A binder for this site has a mixed chemical problem to solve. The target, an HTH marR-type domain-containing protein from Sphingomonas, presents hydrophobic helix surfaces beside a cluster of serines and an arginine-bearing loop. An antibody Fv has to cover the greasy parts while finding partners for the polar groups it takes out of water.

Target sequence: MFVEPRWDMLLDLYVARLKELKISVSSLCVAANIPTTTALRHIAELVQHGEIKRTPDPTDQRRAFLDLSDHTFARMNDWIDHCL

Starting antibody: VH: QVQLVQSGAEVKKPGSSVKVSCKASGGSISTLDISWVRQAPGQGLEWMGWIRLIFGKTNYAQKFQGRVIITADESSNTAYMELNSLKSEDTAVYYCAKAGLSVDIYFDILVSEGLDIWGQGTMVTVSS VL: DIVLTQTPLSLPVSLGDQASISCRSSQSLLHSNGNTYLHWYLQKPGQSPKLLIYKVSNRASGVPDRFSGSGSGTDFTLKISRVEAEDLGVYFCSQDIHNPPITFGAGTKLELK

Backbone model:
């Protein structure tokens, strides 16, 4: 089966948002099951392209949280509604 | 392979400001944790602050708080360190350096594995 | 801030000697995650510092196996089993356990007798 890390990351964030869970940069890197430097590059690309937003943790400078942009969340809802 | 290339040497008068650039190549600065470290002639290393672009955060050593500004421009893949109100004791070589990063899953954080890539250094001389 | 004290400040050697450099921290560098955040750098004359050892004992990429690090808690040692001319320069220990701040030892100059 073909695995696309960026799509898997978006799906993980979609599920997390539905569950009202916060996902950190480090947690998403682990979930991607790819080298950390590669995962960070994908995350940076997704942020740069406006697909996800990051929010620094005000209590720990070694952590930030990730969430889908509202635009990407709405698009993923449309895809899922269309398939169901 | 990431490389960091810094701007050229500068001679400044007391009371002025300097802005040193640090251009990344071989990788995106958006994934980097960049520290600025200086070294006065014949002296040791002194950490000034960092910018962590993956988190959109900056932090400054207390000694430099209020005089240093660390920024980055992702479109040019370049980090900057600006030091204001220069004094003769600010004469030093200024380095940018990136941290090696790893995941600490137990505490859900990214941690440093030291400063693994350094720029070539920028000599800043402050004299009357 | 955590203070790192290096000894000796100057270490004269002959090529082929063993060399040993100490770094002592004012506080434990052992994090509750089990990692110890002590690193070693070499600055050769006229060059930028280069990472040698991270987290006490891990050699950075391209670092020869004649370099080794050891220690725990507050006491750390860098050893060079057979000094070569390319090893001459100033060695710094560094800590970043609670980052920020990062702090450095004052340096140990490894030089020919």
């Amino acid at each position: 089966m073909f695995v696309e890390p960026r799509w898997d990351m978006l799906l993980d964030l979609y599920v997390a948002r539905l569950k009202e869970l916060k996902i950190s940069v480090s947690s998403l890197c682990v979930a991607a099951n790819i080298p950390t430097t590669t995962a960070l590059r994908h995350i940076a690309e997704l942020v740069q392209h406006g697909e996800i937003k990051r929010t620094p943790d005000p209590t720990d400078q070694r952590r930030a949280f990730l969430d889908l942009s509202d635009h990407t969340f709405a698009r993923m809802n449309d895809w899922i509604d269309h398939c169901l | 392979q990431v490389q960091l290339v810094q701007s050229g040497a500068e001679v400044k008068k007391p009371g002025s400001s300097v802005k040193v650039s640090c251009k990344a190549s071989g990788g995106s600065i958006s994934t980097l944790d960049i520290s600025w470290v200086r070294q006065a002639p014949g002296q040791g290393l002194e950490w000034m602050g960092w910018i962590r672009l993956i988190f959109g955060k900056t932090n400054y050593a207390q000694k430099f708080q209020g005089r240093v500004i660390i920024t980055a421009d992702e479109s040019s893949n370049t980090a900057y360190m600006e030091l204001n109100s220069l004094k003769s004791e600010d004469t030093a070589v200024y380095y940018c350096a990136k941290a090696g990063l790893s995941v600490d899953i137990y505490f859900d954080i990214l941690v440093s594995e030291g400063l693994d890539i350094w720029g070539q250094g920028t000599m800043v001389t402050v004299s009357s | 801030d955590i203070v790192l004290t290096q000894t000796p400040l100057s270490l004269p050697v002959s090529l082929g000697d063993q060399a040993s450099i100490s770094c002592r921290s004012s506080q434990s560098l052992l994090h509750s995650n089990g990692n110890t955040y002590l690193h070693w750098y070499l600055q050769k004359p006229g060059q930028s510092p280069k990472l040698l050892i991270y987290k006490v004992s891990n050699r950075a990429s391209g670092v020869p196996d004649r370099f080794s690090g050891s220690g725990s808690g507050t006491d750390f040692t860098l050893k060079i089993s057979r000094v070569e001319a390319e090893d001459l320069g100033v060695y710094f220990c560094s800590q970043d356990i609670h980052n920020p701040p990062i702090t450095f030892g004052a340096g140990t100059k490894l030089e020919l007798k």

All structures and outcomes here come from computation, with no experimental measurement. Antibody residues carry H: or L: for the heavy or light chain and are numbered sequentially along each chain. Residues without a prefix belong to the target.

## Design 1: a longer acid

Problem: H:Asp33 in CDR-H1 makes no steady target contact. Can H:D33E matter?

Solution: Predicted binding is stronger, and this becomes the running best. H:Glu33 has no steady contact either, so the effect is presumably indirect. The H:Leu110 backbone gains a hydrogen bond to Ser26 as H:Asp108 stops bonding to it, and L:Pro100 settles against Gln61.

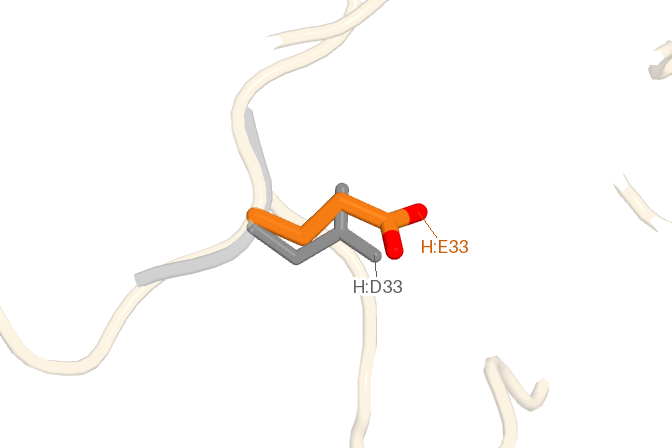
H:D33E, with the old side chain gray and the new one orange; target residues, blue in these close-ups, are too distant to appear. Each close-up shows one of several predicted models, with close polar atoms joined by dashes; the text counts only contacts that most of the models share.

## Design 2: swapping polarity in CDR-H3

Problem: H:Asp108 hydrogen-bonds to Ser24, Ser27 and Arg63, also forming a salt bridge with that arginine. The H:Leu110 backbone bonds to Ser26 and Arg62. What follows from H:D108L with H:L110Q?

Solution: The pair is predicted to be severely damaging, and no reliable pose emerges. Leucine cannot supply the carboxylate's polar bonds, a plausible cause, though the glutamine may contribute.

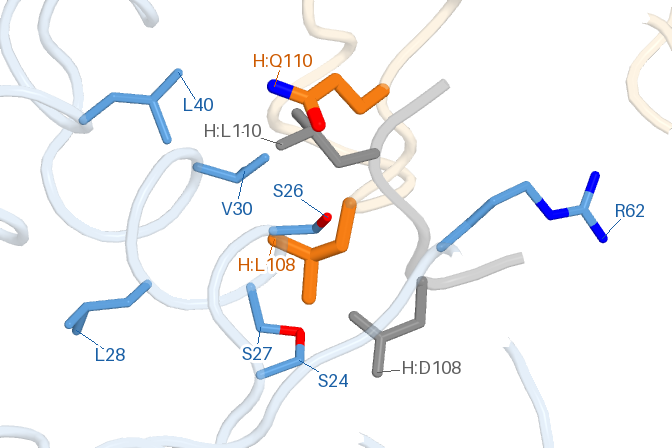
H:D108L and H:L110Q laid onto the earlier pose, near Ser24, Ser26, Ser27 and Arg62.

## Design 3: bulk and charge

Problem: H:Gly56 in CDR-H2 grazes Arg54. H:Ile109 rests against Arg62 and, like H:Leu110, bonds to Ser26 through its backbone. How do H:G56W, H:I109H and H:L110E fare?

Solution: They come out far behind in the prediction, with the binding mode uncertain. Tryptophan may crowd CDR-H2, or CDR-H3 may miss its hydrophobic side chains.

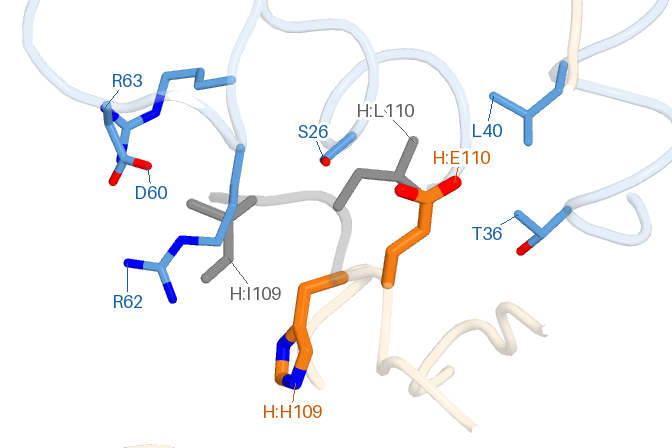
H:I109H and H:L110E laid onto the earlier pose, near Ser26, Leu40, Arg62 and Arg63.

## Design 4: facing the helices

Problem: H:Thr31 lies against Leu40 and Arg41, and H:Val103 in CDR-H3 against Ser26. What do H:T31D and H:V103P do?

Solution: Predicted binding is much weaker, and the antibody cannot be placed with confidence. Proline restricts the backbone and might distort CDR-H3, but this design cannot separate the two mutations.

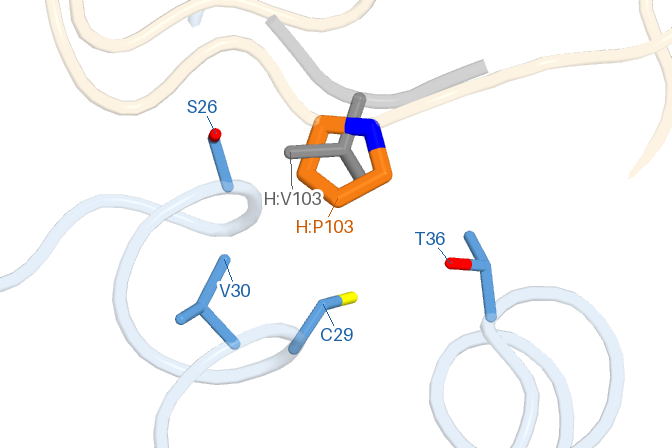
H:V103P near Ser26, Cys29, Val30 and Thr36.

## Design 5: three neighbours

Problem: H:Asp108, H:Ile109 and H:Leu110 together engage the serine cluster, Arg62 and Arg63. Can H:D108H, H:I109N and H:L110H do that job?

Solution: The set is predicted to diminish binding sharply and gives no trustworthy complex. All three newcomers can hydrogen-bond, but that probably cannot replace an acid and two hydrophobic side chains.

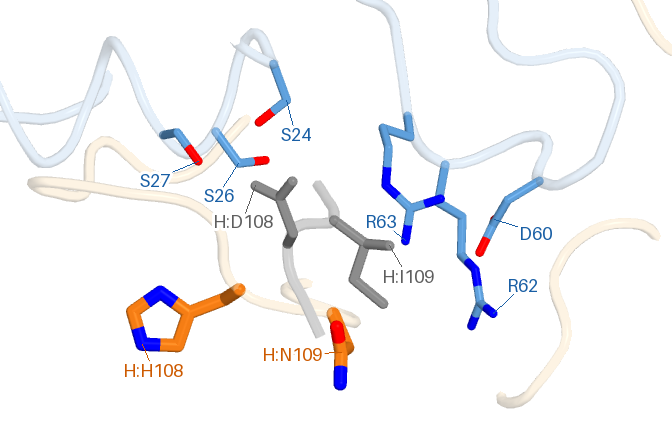
H:I109N and H:D108H laid onto the earlier pose, near Ser24, Ser26, Ser27, Arg62 and Arg63.

## Design 6: two hydroxyls

Problem: H:Phe55 in CDR-H2 nestles against Val25, Arg62, Arg63 and Ala64, and H:Ile109 also touches Arg62. What is the effect of H:F55Y with H:I109T?

Solution: Predicted binding is far weaker, with no dependable pose. Both mutations add a hydroxyl to a packing side chain, and either could be costly to take out of water.

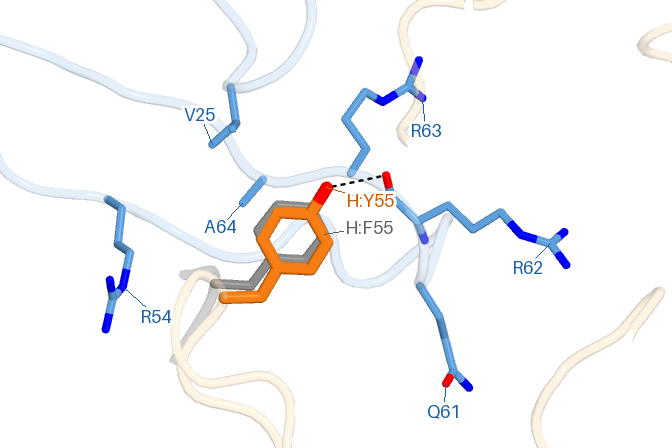
H:F55Y near Val25, Arg62, Arg63 and Ala64.

## Design 7: side-chain sizes

Problem: H:Ala99 has no steady target contact, H:Val103 touches Ser26, and H:Ile109 meets Ser26 and Arg62. How does CDR-H3 respond to H:A99S, H:V103I and H:I109S?

Solution: The combination is predicted to weaken binding greatly, leaving the pose unresolved. Lost packing at H:109 is one candidate explanation and extra bulk at H:103 another.

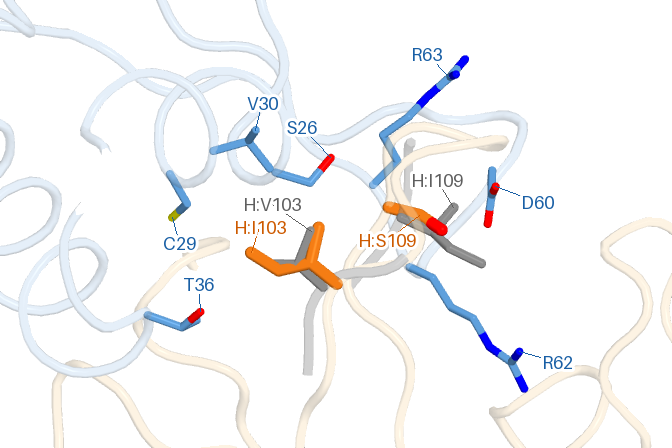
H:V103I and H:I109S near Ser26, Val30, Arg62 and Arg63.

## Design 8: moving charges

Problem: H:Thr31 touches Leu40 and Arg41, H:Lys57 brushes Pro56 and Gln61, and the H:Phe107 backbone bonds to Arg63. What comes of H:T31D, H:K57V and H:F107R?

Solution: They are predicted to boost binding, and all three join the running best. H:Asp31 keeps the threonine's contacts, H:Val57 sits against Pro56, H:Arg107 retains the backbone bond, and H:Leu110 now reaches Leu40. An acid near Arg41 and a valine against a proline ring both make chemical sense, but neither can be credited alone. In hindsight, the proline looks the likelier problem in Design 4.

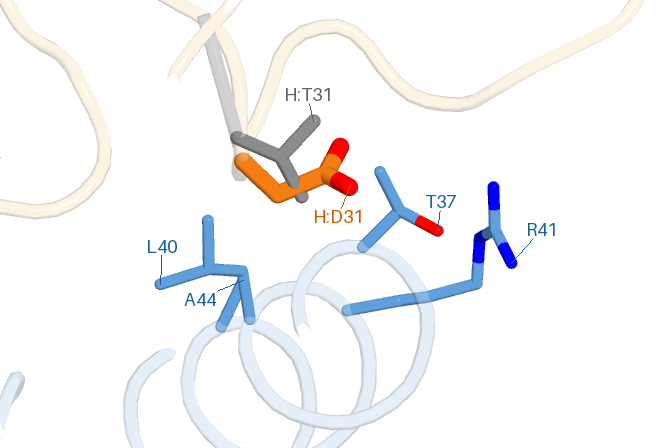
H:T31D near Thr37, Leu40, Arg41 and Ala44.

## Design 9: all three heavy-chain loops

Problem: H:Asp31 contacts Leu40 and Arg41, H:Thr58 skims Gln61, and H:Ile109 bonds to Ser26 while leaning on Arg62 and Arg63. Where do H:D31T, H:T58I and H:I109G lead?

Solution: The design falls far behind in the prediction and lacks a credible pose. Earlier designs dock with threonine at H:31, so suspicion falls more on the other two, particularly glycine, which removes a packing side chain and adds flexibility.

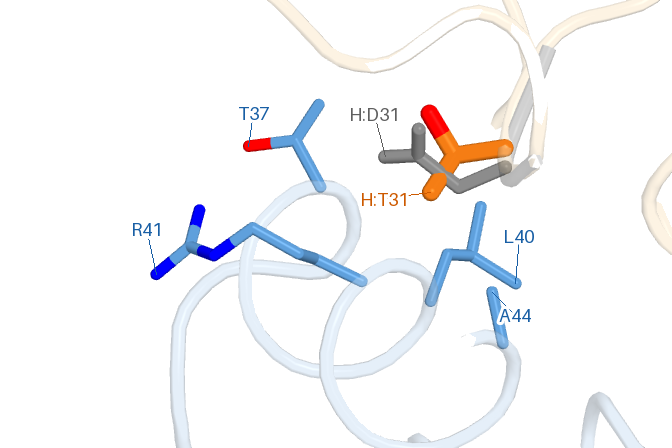
H:D31T near Leu40 and Arg41.

## Design 10: smaller residues

Problem: The backbones of H:Leu53 and H:Arg107 bond to Arg54 and Arg63 respectively, and H:Asn59 hydrogen-bonds to Gln61. What happens with H:L53S, H:N59G and H:R107N?

Solution: Predicted binding is much weaker, and no clear placement is found. Glycine has no amide side chain to offer Gln61, and serine may support CDR-H2 less well than leucine.

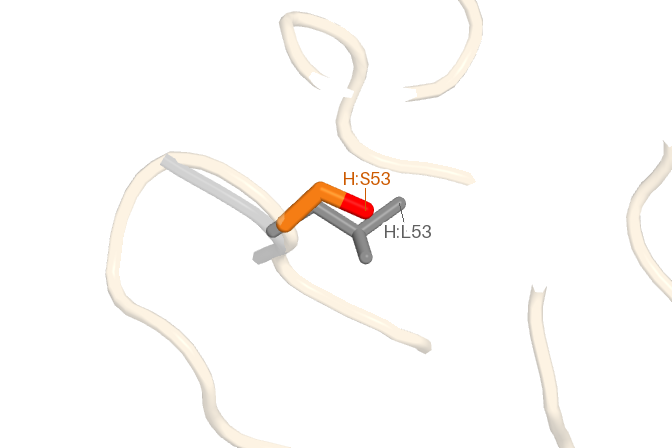
H:L53S, with no target residue close enough to be drawn.

## Design 11: both chains

Problem: H:Arg52 lightly touches Gln61 and Arg62, and L:Pro100 in CDR-L3 just reaches Gln61. Do H:R52N and L:P100F make a difference?

Solution: They are predicted to be highly damaging. Both new residues make only glancing contact. H:Glu33 gains a salt bridge with Arg62 and H:Asp108 bonds to Ser26 again, but H:Ile54 loses Ile43 and Ala44, and H:Asn59 no longer lies snugly against Gln61. The lost packing may outweigh the new bonds, though which mutation causes it is unclear.

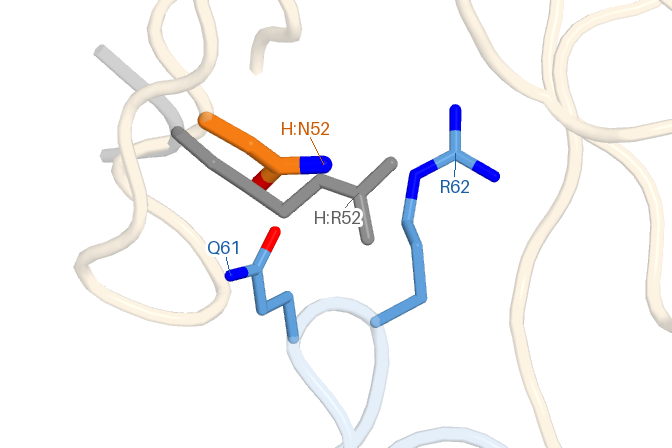
H:R52N near Gln61 and Arg62.

## Design 12: serine on its own

Problem: H:Ile109 lies against Arg62 and Arg63, with its backbone bonded to Ser26. What does H:I109S do alone?

Solution: This one mutation is predicted to weaken binding greatly. Serine keeps the Ser26 bond and Arg62 contact but loses Arg63, as do the backbones of H:Arg107 and H:Asp108. H:Arg107 also ends up near the like-charged Arg62. Isoleucine probably braces the loop against the arginines' hydrocarbon stems, which could help explain every earlier loss involving H:109.

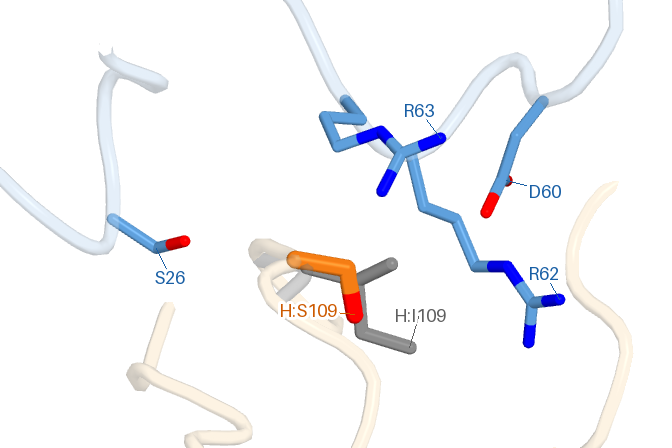
H:I109S near Ser26, Asp60, Arg62 and Arg63.

## Design 13: threonine beside a valine

Problem: H:Ile105 in CDR-H3 makes a hydrophobic contact with Val30. How does H:I105T compare?

Solution: It is predicted to be tolerated, with about the same binding, and the running best keeps isoleucine. Threonine only grazes Val30, which suggests that this contact contributes little.

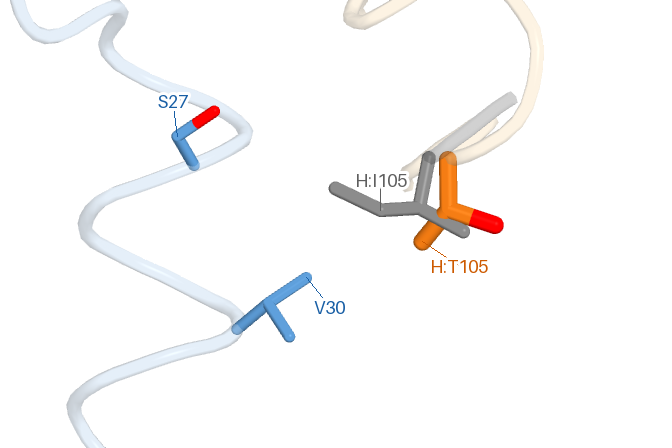
H:I105T near Ser27 and Val30.

## Design 14: reshaping CDR-H2

Problem: H:Ile54 fits against Leu40, Ile43 and Ala44, with a backbone bond to Arg54. H:Arg52 brushes Gln61 and Arg62, and H:Asn59 bonds to Gln61. What about H:R52A, H:I54F and H:N59L?

Solution: Predicted binding is far weaker, without a convincing pose. Phenylalanine may be too large for the helix surface, and leucine cannot replace the asparagine's hydrogen bond.

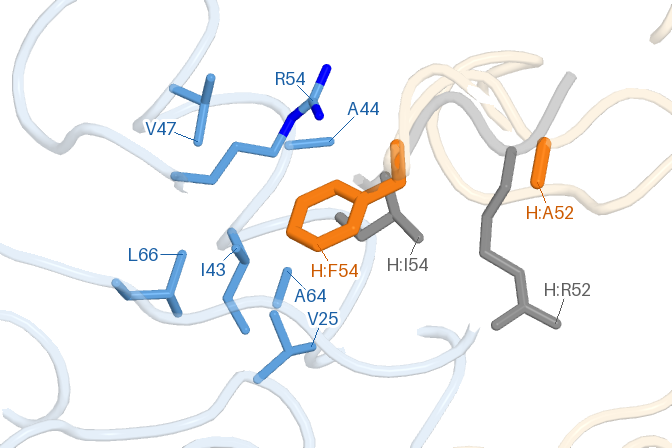
H:I54F and H:R52A, with Val25, Ile43, Ala44 and Arg54 among the target residues drawn.

## Design 15: one more carbon

Problem: H:Val103 rests on Ser26. What changes with H:V103L?

Solution: It comes out behind in the prediction. Leucine keeps Ser26 and also reaches Cys29 and Thr36, but the H:Leu110 backbone loses its Ser26 bond. The larger side chain seems to gain contact at the expense of the loop's fit.

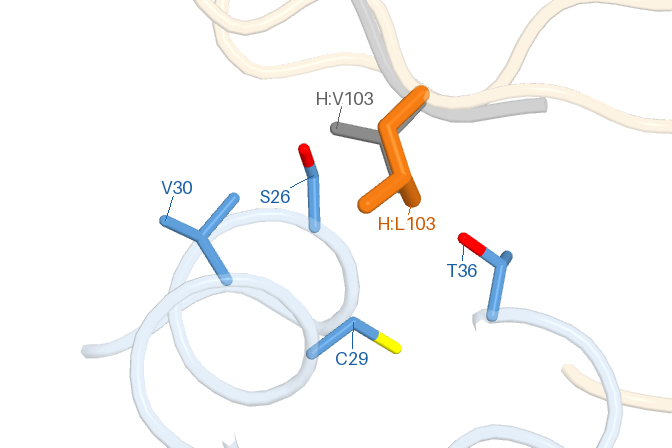
H:V103L near Ser26, Cys29, Val30 and Thr36.

## Design 16: two prolines and a glutamate

Problem: H:Asp31 touches Leu40 and Arg41, H:Phe55 contacts Val25 and the stretch from Gln61 to Ala64, and H:Leu101 meets Leu40. What is the result of H:D31E, H:F55P and H:L101P?

Solution: The trio is predicted to diminish binding severely, and its pose is unreliable. Losing the aromatic ring and constraining two loops are both plausible causes.

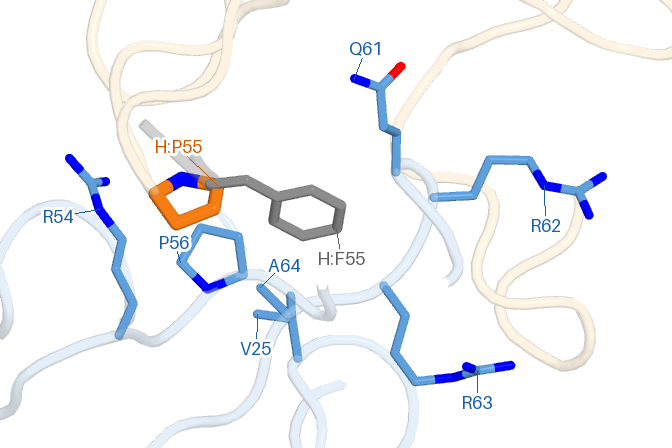
H:F55P laid onto the earlier pose, near Val25, Gln61, Arg62, Arg63 and Ala64.

## Design 17: close relatives

Problem: H:Ile54 covers Leu40, Ile43 and Ala44, H:Phe55 spans Val25 and Gln61 to Ala64, and H:Val103 touches Ser26. How do H:I54V, H:F55Y and H:V103I fare?

Solution: Predicted binding is much weaker. H:Val54 loses Ile43 and Ala44, while H:Tyr55 loses Gln61 but bonds to the Arg62 backbone. H:Ile103 shifts to Cys29, Val30 and Thr36, and H:Asp108 bonds to Ser26 in place of H:Leu110. The lost H:Leu110 bond echoes Design 15, and thinner helix packing probably adds to the cost.

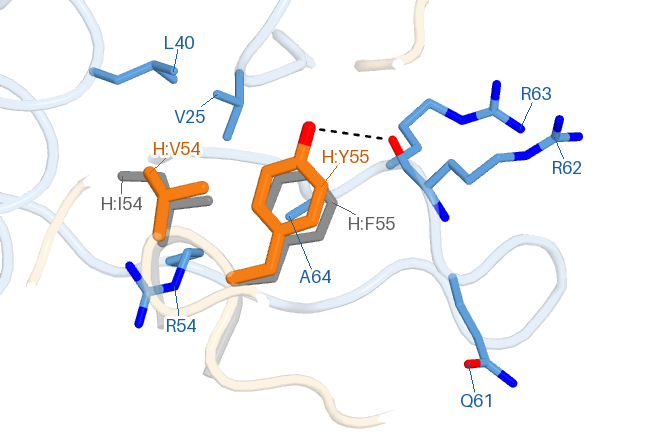
H:F55Y and H:I54V near Val25, Leu40, Arg62 and Ala64.

## Design 18: two arginines

Problem: H:Arg52 skims Gln61 and Arg62, and H:Arg107 bonds to Arg63 through its backbone. What do H:R52L and H:R107D bring?

Solution: The pair is predicted to be advantageous and enters the running best. Both positions keep their contacts. H:Glu33 forms a salt bridge with Arg62, framework residue H:Glu74 bonds to Gln48, and H:Leu110 adds a backbone bond to Arg62, although H:Ile54 loses Leu40. Less positive charge near the target's arginines is a likely reason. The same salt bridge appears in Design 11, so it is not enough alone; here H:Ile54 also keeps Ile43 and Ala44.

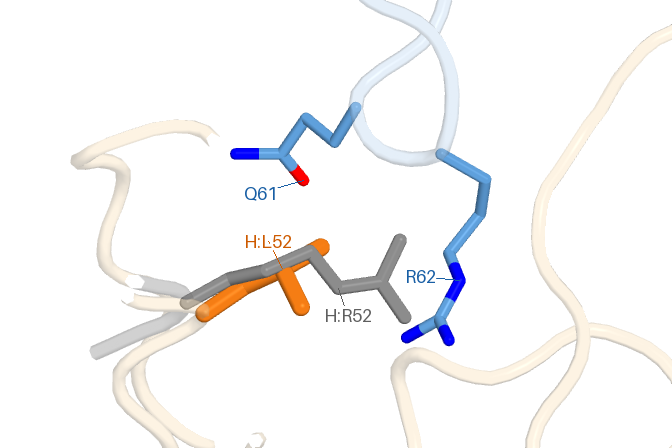
H:R52L near Gln61 and Arg62.

## What this target wants

Design 18 is the best overall, with a confidently modelled interface and far stronger predicted binding than the start. It carries H:T31D, H:D33E, H:R52L, H:K57V and H:F107D.

Final antibody: VH: QVQLVQSGAEVKKPGSSVKVSCKASGGSISDLEISWVRQAPGQGLEWMGWILLIFGVTNYAQKFQGRVIITADESSNTAYMELNSLKSEDTAVYYCAKAGLSVDIYDDILVSEGLDIWGQGTMVTVSS VL: DIVLTQTPLSLPVSLGDQASISCRSSQSLLHSNGNTYLHWYLQKPGQSPKLLIYKVSNRASGVPDRFSGSGSGTDFTLKISRVEAEDLGVYFCSQDIHNPPITFGAGTKLELK

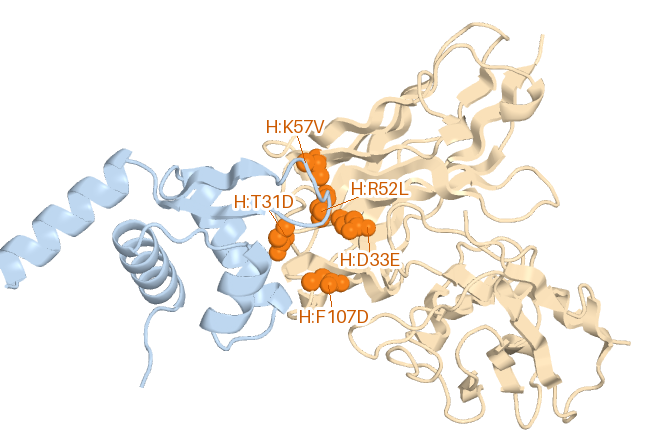
The final complex, with the target pale blue, the antibody pale orange and side chains that differ from the start as orange spheres.

The predictions favor keeping the CDR-H3 stretch that grips the serines and arginines: an acid at H:108 for Ser24 and Ser27, isoleucine at H:109 against Arg62 and Arg63, and leucine at H:110, bonding through its backbone to Ser26 and Arg62. Of these, only H:109 is tested alone. The compact valine is preferred at H:103, while H:105 tolerates threonine.

In CDR-H2, they favor isoleucine at H:54 against Ile43 and Ala44, phenylalanine at H:55 between Val25 and the arginine loop, and asparagine at H:59 for Gln61. Around these, the best combination has acids at H:31, H:33 and H:107 and aliphatic side chains at H:52 and H:57. Most of this evidence comes from grouped mutations, and H:107, which bonds through its backbone, also accommodates phenylalanine or arginine.

The predictions argue against small or polar replacements for H:Ile109, extra bulk at H:103 and, less certainly, prolines in the heavy-chain contact loops. They also discourage gaining a new contact at the cost of existing helix packing or backbone hydrogen bonds.